# Nanobody recognition of a bacterial S-adenosyl-L-methionine hydroxide adenosyltransferase

The surface this nanobody covers on bacterial S-adenosyl-L-methionine hydroxide adenosyltransferase is assembled from strands, helical turns and loops. It combines acidic and other polar side chains with tyrosine, isoleucine and proline.

Target sequence: MKQNNIITLTTDFGLSDPFVGIMKGVMFGINPSIKFIDISHLIEPQNIMQAYYTLKYSYKYFPSGTIHMAVVDPGVGSERRPILIESKDYFFIGPDNGIFSFIFENEPSANVIELTEKKFFLPSLSQTFHGRDIFASVAGWLSSDVKPYEFGIPINNPVILKTPEPDMGKEKISGEVIHIDRFGNLITNISETQFHSFVSERNGKAKIKIKNLTIPSLCKSYSEANRLKPSSIFNSWGLLEIFIKNGDASKKLKTKKGNRVIIAMSAKQ

Starting nanobody: DVQLQESGGGLVQAGGSLRLSCAASGSLLSMEQVGWWRQAPGKEREFVARITKSGTISLADSVKGRFTISIDSAENTLALQMNRLKPEDTAVYYCFAYKRKLYWGQGTQVTVSS

Backbone model:
Amino acid sequence: MKQNNIITLTTDFGLSDPFVGIMKGVMFGINPSIKFIDISHLIEPQNIMQAYYTLKYSYKYFPSGTIHMAVVDPGVGSERRPILIESKDYFFIGPDNGIFSFIFENEPSANVIELTEKKFFLPSLSQTFHGRDIFASVAGWLSSDVKPYEFGIPINNPVILKTPEPDMGKEKISGEVIHIDRFGNLITNISETQFHSFVSERNGKAKIKIKNLTIPSLCKSYSEANRLKPSSIFNSWGLLEIFIKNGDASKKLKTKKGNRVIIAMSAKQ
Amino acid sequence: DVQLQESGGGLVQAGGSLRLSCAASGSLLSMEQVGWWRQAPGKEREFVARITKSGTISLADSVKGRFTISIDSAENTLALQMNRLKPEDTAVYYCFAYKRKLYWGQGTQVTVSS
């Protein structure tokens, strides 16, 4: 794996407080050649699941050797372990709370190290800011050619986050809204692959239902949609998304995360 | 696959010493880490000591100054020298080796009487 000096940051710290800037300062003090990429700092406070999806659908777009840091850490100062994961192409640094567990879907044997070596931490450990004291410091050293095994001890029982999966039945797919973006678009857990596999084995036309509404069209682009009417599309994450062109689907359809989305075949077309 | 076999456990009085040994079927020097964990009755396994491929040694705070970890490259064995033993050191001691996969020995019982 070739080093590229890129460190990405995904946090719930927001942009008003200095926490992100402090973490960057610590890392620069160790390796001034680091290139930071802010994936998001507007993860909802303590929302591990949102950070999980954000990273799951973004991390592969970075060059091999990139360090992905995530700090959404409601368990800071508790028994939760700080970890480094070495995958085939990437490093991940953050809390052992399931935030990185999407890695094990494709790499069940990925190397997981608990960060135990205090010489790689800041000298004065807080109970409230491991992002500064542990994760930023370790990321700085990792980017400076310190080998992963120097940071701590291997573990084989990382926390696995339970995510909602669609129920793939004979007569229907039952999924749910997992994310609502800034535009009010409803992103579901139903993949394009799952949808096409279901439809390709059956006659008729697929119906997409949410909150007793049938969504009238499945578009190939947002421009195909009728203005101010509900439509669906497969988004850049490869997931079924429900939207309203020039509108806000979440507000108009009164829909929240967790609401059911049903795919079934119509009897006649 | 690496096979690990511990030896040297037993019963010892508080303040005494024991030396544990771990024989390996593969080269210990080729591993990224080798070391020891222990498990007291009714407790989870806890870290004791490790050596990295680069020679860095780390010990748990509870054993610093009392335990010493070493590799005998000629014999391909890992050792744990345990001095000034306390009753709270009573546990099953496991040798581990790590390189992409975590390998464990079967464990050896250490019992420290008061």
């Amino acid at each position: 794996m070739k080093q590229n000096n890129i460190i990405t940051l995904t946090t719930d710290f927001g942009l008003s407080d200095p926490f992100v800037g402090i973490m960057k300062g610590v890392m620069f003090g160790i390796n001034p050649s680091i290139k930071f990429i802010d994936i998001s700092h507007l993860i909802e406070p303590q929302n591990i699941m949102q950070a999980y999806y954000t990273l799951k659908y973004s991390y592969k777009y970075f060059p091999s050797g990139t360090i992905h840091m995530a700090v959404v850490d409601p368990g800071v100062g508790s028994e939760r372990r700080p970890i480094l994961i070495e995958s085939k192409d990437y490093f991940f640094i953050g809390p052992d709370n399931g935030i990185f567990s999407f890695i094990f879907e494709n790499e069940p044997s990925a190397n997981v190290i608990e960060l135990t070596e205090k010489k790689f931490f800041l000298p004065s450990l807080s109970q409230t800011f491991h992002g500064r004291d542990i994760f930023a410091s370790v990321a700085g050293w990792l980017s400076s050619d310190v080998k992963p095994y120097e940071f701590g001890i291997p573990i084989n029982n990382p926390v696995i986050l339970k995510t909602p999966e669609p129920d793939m039945g004979k007569e229907k797919i039952s999924g749910e809204v997992i994310h609502i973006d800034r535009f009010g678009n409803l992103i579901t857990n139903i993949s394009e692959t799952q949808f096409h596999s279901f439809v390709s084995e059956r006659n008729g036309k697929a119906k997409i239902k949410i909150k007793n509404l049938t969504i009238p069209s499945l578009c190939k682009s947002y421009s195909e949609a009728n203005r101010l009417k509900p439509s669906s599309i497969f988004n850049s994450w490869g997931l079924l998304e429900i939207f309203i062109k020039n509108g806000d689907a979440s507000k108009k359809l009164k829909t929240k995360k967790g609401n059911r989305v049903i795919i079934a075949m119509s009897a006649k077309q | 696959d690496v096979q690990l076999q511990e030896s040297g456990g037993g019963l010892v009085q508080a303040g005494g010493s024991l030396r544990l040994s771990c024989a390996a079927s593969g080269s210990l020097l080729s591993m990224e880490q080798v070391g020891w964990w222990r498990q007291a009755p009714g407790k989870e396994r806890e870290f004791v000591a490790r050596i990295t491929k680069s020679g860095t040694i780390s010990l748990a705070d509870s054993v610093k100054g009392r335990f010493t970890i070493s590799i005998d490259s000629a014999e391909n064995t890992l050792a744990l020298q345990m001095n000034r033993l306390k009753p709270e050191d009573t546990a099953v001691y496991y040798c581990f080796a790590y390189k992409r996969k975590l390998y464990w020995g079967q464990g050896t019982q250490v019992t420290v009487s008061s």

All structures here are predictions, and every shift in binding is a model's estimate from them, not a measurement. Each design alters the template, meaning the best design so far. Numbering is sequential along each chain and follows no antibody scheme. Of the residues named, those up to 104 are the binder's and those from 109 onward are the target's.

## T56Y

Thr56, in the binder's CDR2, hydrogen-bonds to target Glu150. With tyrosine in its place, the design ranks lower. Tyr56 bonds to Glu117 instead and rests against Lys119, which suggests that the longer side chain overshoots a useful partner.

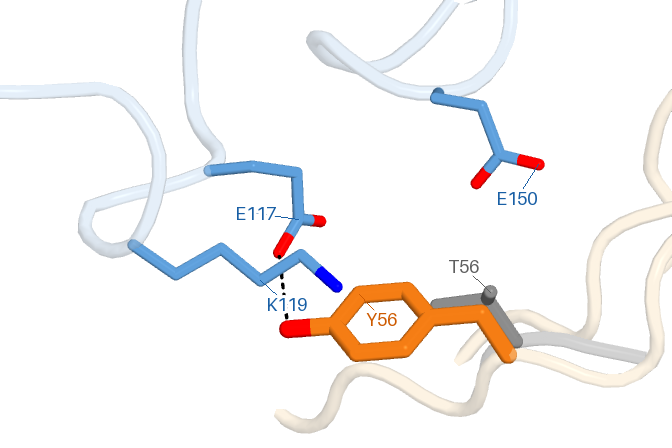
T56Y beside target Glu117, Lys119 and Glu150, with the old side chain gray, the new one orange and target residues blue. Here and below, any dashes link polar atoms that lie close in one sampled model; the text goes by what most predictions agree on, which may be fewer bonds.

## L29S and E32A

In CDR1, Leu29 has no lasting contact with the target, while Glu32 lies against Tyr149. Changing them to serine and alanine leaves predicted binding about the same, and the template stays. Ser29 is likewise unengaged and Ala32 still meets Tyr149, so the glutamate's charge seems dispensable.

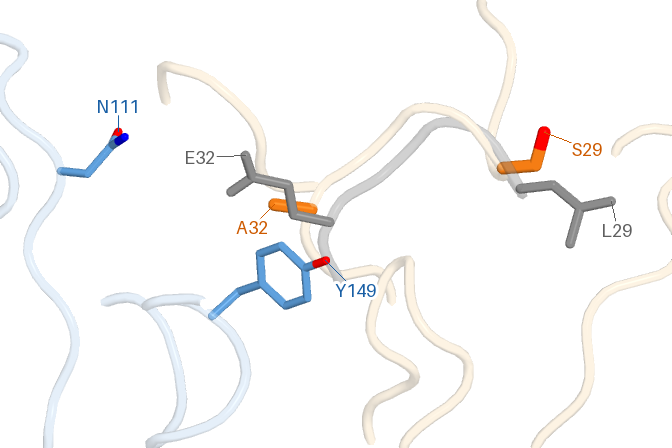
E32A and L29S, shown with target Asn111 and Tyr149.

## E32P and T52I

Glu32 and CDR2's Thr52 both touch target Tyr149. Proline and isoleucine together are predicted to destabilize the complex greatly, and no reliable binding arrangement emerges. Proline may strain the loop, or isoleucine may crowd a site suited to a small hydroxyl group; their effects cannot be separated.

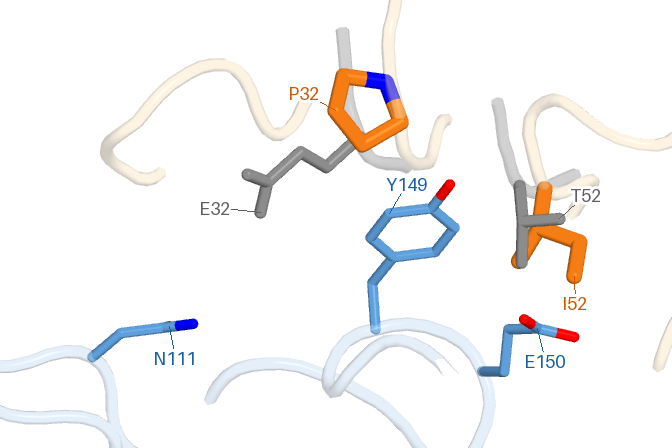
T52I and E32P near target Asn111, Tyr149 and Glu150.

## Q33E and L102T

CDR1's Gln33 touches target Tyr149 and hydrogen-bonds to the backbone there and at Gly152, while CDR3's Leu102 covers Pro154. The design is expected to be a far weaker binder, and its placement is uncertain. Glutamate cannot donate hydrogen bonds as glutamine does, and threonine offers less nonpolar surface than leucine, so either could be responsible.

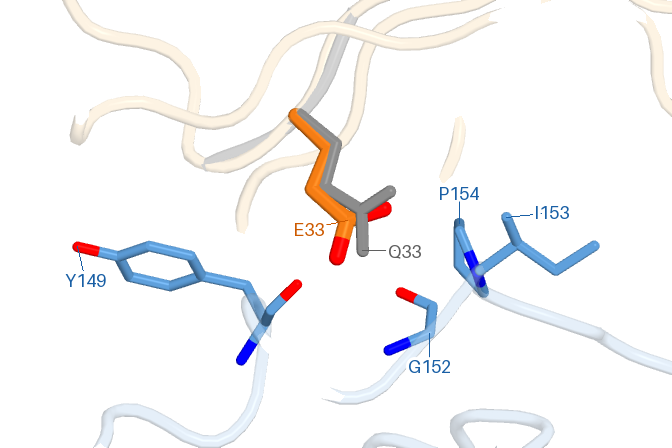
Q33E overlaid on the template's pose, with target Tyr149, Gly152, Ile153 and Pro154.

## R50W and Y98L

Arg50 of CDR2 forms a salt bridge with target Glu117 and bonds to the backbone of Tyr149 and Gly152. Tyr98 of CDR3 hydrogen-bonds to Asn111 and leans on Pro154. Replacing both lowers the ranking. Trp50 contacts Glu117, Gly152 and Ile153, and Leu98 keeps both neighbors, but this packing apparently cannot repay the lost polar bonds.

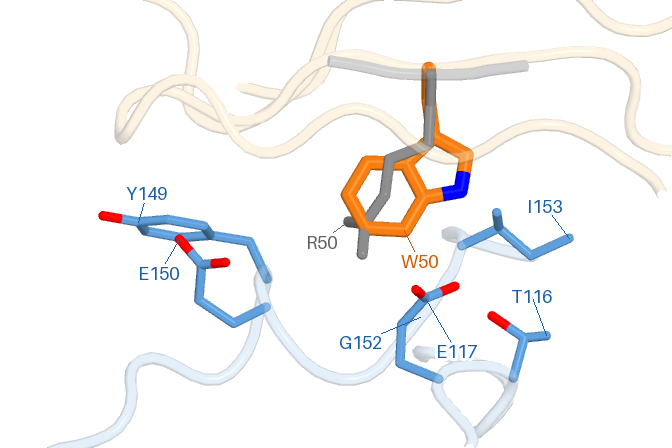
R50W among target Glu117, Tyr149, Gly152 and Ile153.

## Q33W

Tryptophan replaces Gln33, the partner of the target backbone at Tyr149 and Gly152. This design ranks far lower and cannot be positioned with confidence. The bulky indole probably does not fit where the slender amide reaches the main chain.

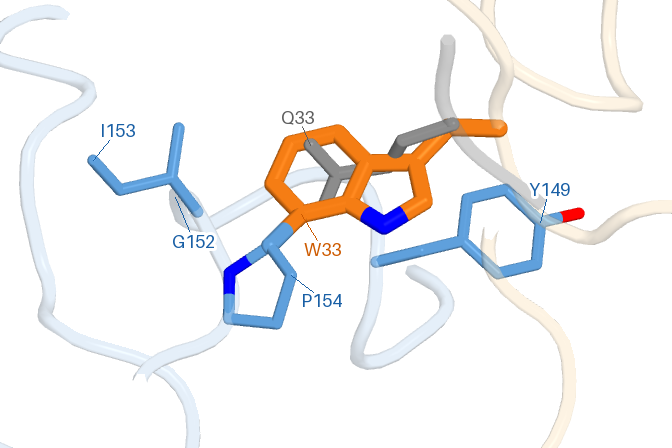
Q33W with target Tyr149, Gly152, Ile153 and Pro154.

## S58N

Ser58, in CDR2, hydrogen-bonds to target Glu117. Asparagine here is expected to give a weaker binder. Asn58 bonds to the same glutamate, so the contacts do not explain the decline.

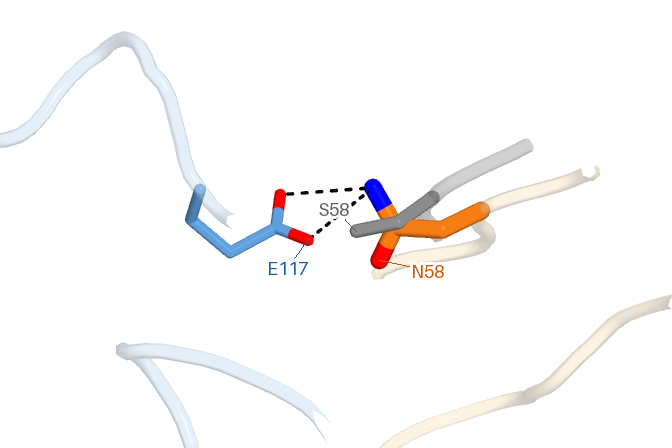
S58N beside target Glu117.

## Y98I

Isoleucine takes the place of Tyr98, which spans target Asn111 and Pro154. The change is predicted to destabilize the complex. Ile98 touches both residues but makes no hydrogen bond to Asn111, and Leu102 leaves Pro154. These losses seem to outweigh new contacts of Trp37 with Pro154, Lys101 with Ser109 and Trp104 with Asn156.

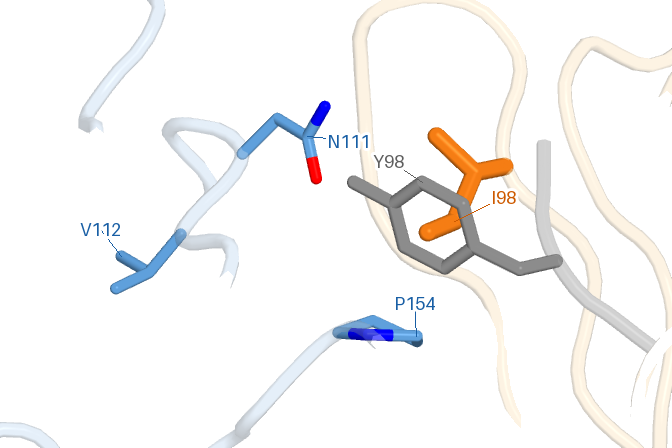
Y98I near target Asn111, Val112 and Pro154.

## E32Y

Glu32, lying against target Tyr149, becomes tyrosine. The ranking is essentially unchanged, so the starting nanobody remains the template. Tyr32 keeps the contact, while Tyr98 gains Ile113 and Gln33 stops packing against Tyr149, shifts that may cancel.

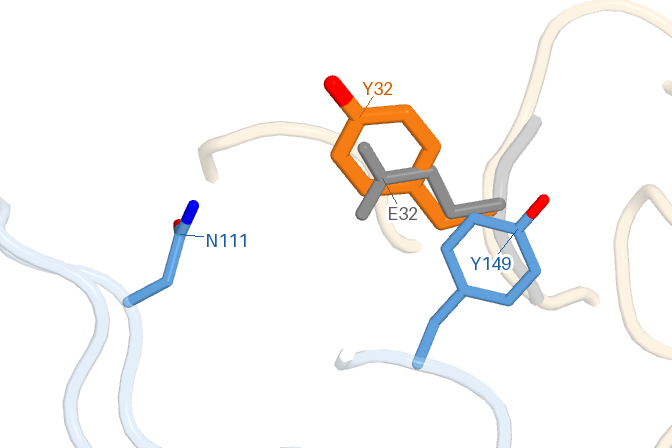
E32Y with target Asn111 and Tyr149.

## E32W and F96L

Glu32 adjoins target Tyr149, and CDR3's Phe96 sits on Pro154. With tryptophan and leucine, the design ranks higher and becomes the template. Trp32 lies against Tyr149, whereas Leu96 only grazes Pro154. Again Tyr98 gains Ile113 and Gln33 loses its packing with Tyr149. The broad indole may bury more surface, or leucine may relieve crowding, but neither change is tested alone.

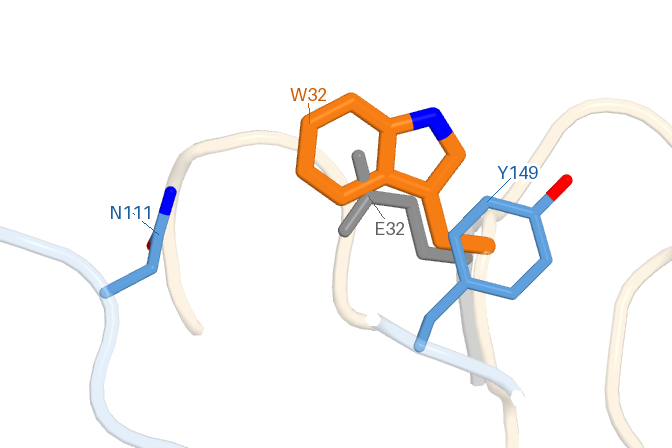
E32W beside target Asn111 and Tyr149.

## S54L

Ser54 of CDR2 hydrogen-bonds to target Glu150. Leucine is predicted to stabilize the complex greatly and is carried forward. Leu54 gives up the bond and nestles against Tyr149 and Glu150. Covering the ring and the glutamate's carbon chain is probably worth more than a hydrogen bond for which water competes.

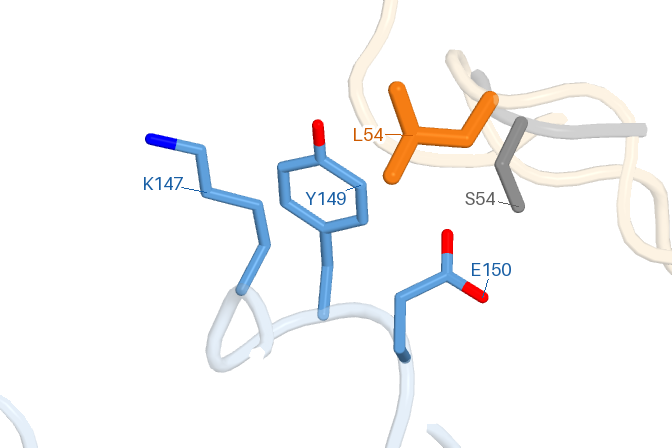
S54L near target Lys147, Tyr149 and Glu150.

## Q33Y

In the new template, Gln33 still bonds to the target backbone at Tyr149 and Gly152. Substituting tyrosine is expected to make a much weaker binder, with no dependable docking geometry. As with glutamate and tryptophan, the likely difficulty is that the replacement cannot reproduce the amide's bonds.

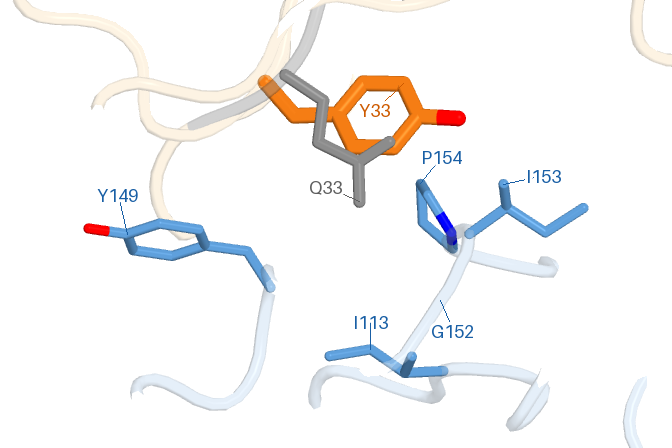
Q33Y among target Ile113, Tyr149, Gly152, Ile153 and Pro154.

## L102F

Leu102 touches only Pro154 on the target. The phenylalanine design ranks higher and takes over as template. Phe102 extends across Pro154, Ile155 and Asn156, and this wider coverage plausibly explains the gain. Elsewhere Gln33 regains its packing with Tyr149, while that of Arg50 with Glu117 and of Tyr98 with Ile113 lapses.

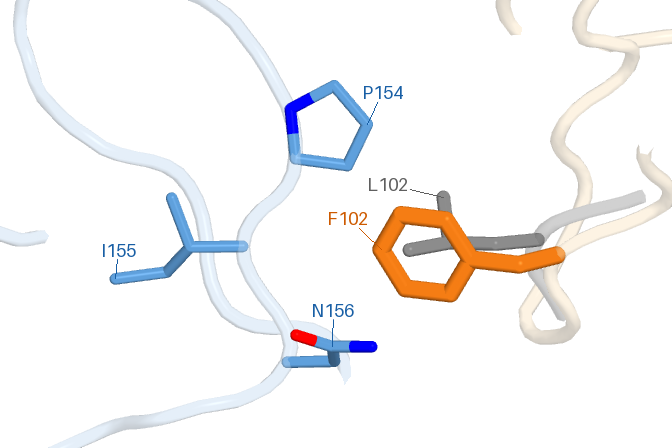
L102F alongside target Pro154, Ile155 and Asn156.

## Y98L

Tyr98, bonded to target Asn111 and resting on Pro154, now becomes leucine with no accompanying change. The ranking falls sharply. Leu98 retains Pro154 but loses Asn111 entirely, and Gln33 no longer packs against Tyr149. Together with the isoleucine result, this suggests that tyrosine's reach and hydroxyl matter here.

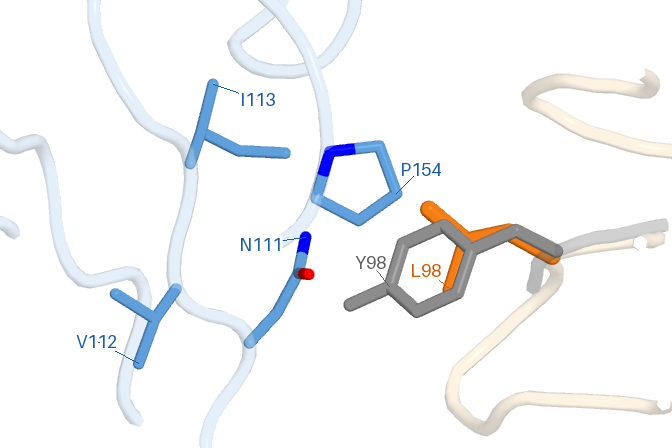
Y98L with target Asn111, Val112, Ile113 and Pro154.

## T56Q and F102L

Thr56 bonds to target Glu150, and Phe102 covers Pro154 through Asn156. Introducing glutamine and restoring leucine is predicted to destabilize the complex. Gln56 merely brushes Lys119 and Glu150, and Leu102 misses Ile155. Other contacts shift too, with Trp32 leaving Asn111 and Leu54 leaving Tyr149. The earlier single change at 102 suggests that the reversal contributes; glutamine's share is unknown.

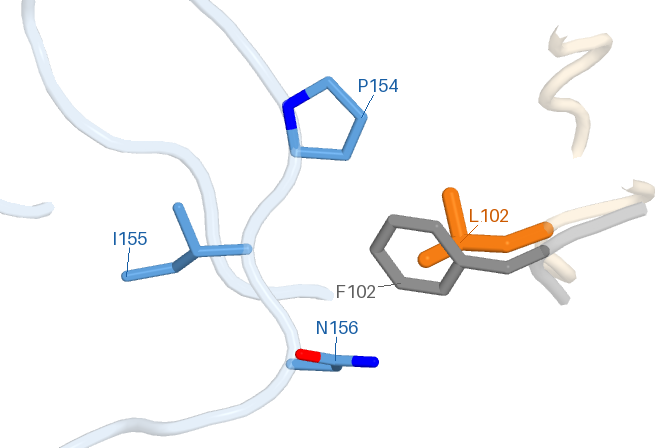
F102L beside target Pro154, Ile155 and Asn156.

## S58R and Y98K

Ser58 and Tyr98 hydrogen-bond to target Glu117 and Asn111, respectively. With arginine and lysine, the design ranks far lower and yields no trustworthy pose. Although the surface carries acidic groups, added positive charge apparently cannot replace specific fit. Neither change can be blamed individually.

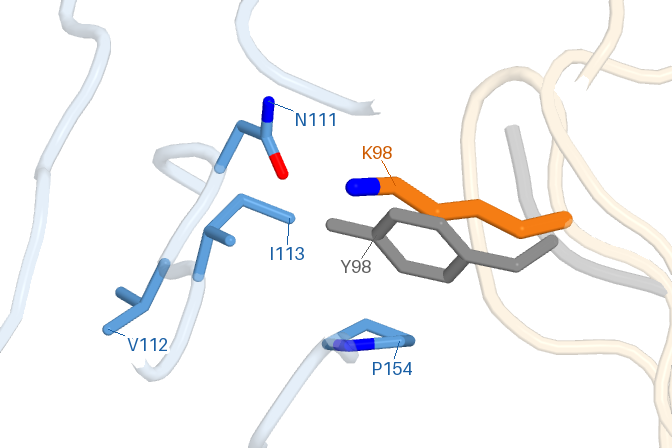
Y98K overlaid on the template's pose, with target Asn111, Val112, Ile113 and Pro154.

## The resulting nanobody and the target's preferences

The best design carries E32W, S54L, F96L and L102F and is expected to be a far stronger binder than the starting nanobody. Its interface is predicted with confidence.

Final sequence: DVQLQESGGGLVQAGGSLRLSCAASGSLLSMWQVGWWRQAPGKEREFVARITKLGTISLADSVKGRFTISIDSAENTLALQMNRLKPEDTAVYYCLAYKRKFYWGQGTQVTVSS

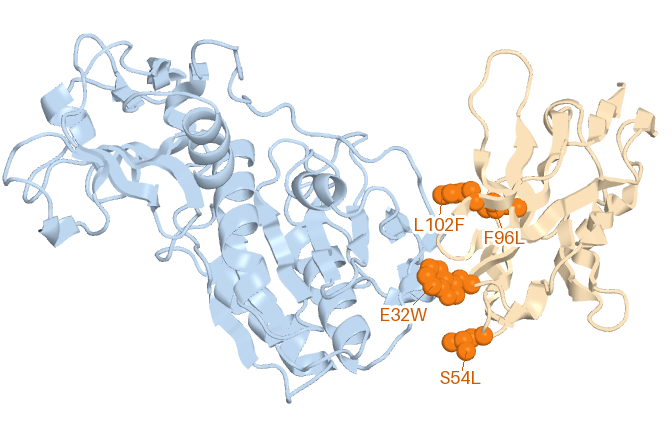
The whole final complex, with the target pale blue, the binder pale orange and side chains that differ from the start as orange spheres.

The predictions favor a binder that preserves its polar anchors. The clearest are glutamine at 33, for the target backbone at Tyr149 and Gly152, and tyrosine at 98, for Asn111. Small hydroxyl side chains at 56 and 58 suit Glu150 and Glu117. Arg50 and its salt bridge also appear worth keeping, although it is changed only as part of a pair.

Around these anchors, the predictions favor nonpolar coverage: leucine at 54 against Tyr149 and Glu150, and phenylalanine at 102 along Pro154 to Asn156. Position 32 tolerates varied side chains, and tryptophan there is favored in combination with leucine at 96. Framework Trp37 and Phe47 cover Ile153 but are untested. The changes to avoid are acidic or aromatic residues at 33, aliphatic residues at 98 and larger side chains at 56 or 58, along with the pairings of E32P with T52I and S58R with Y98K.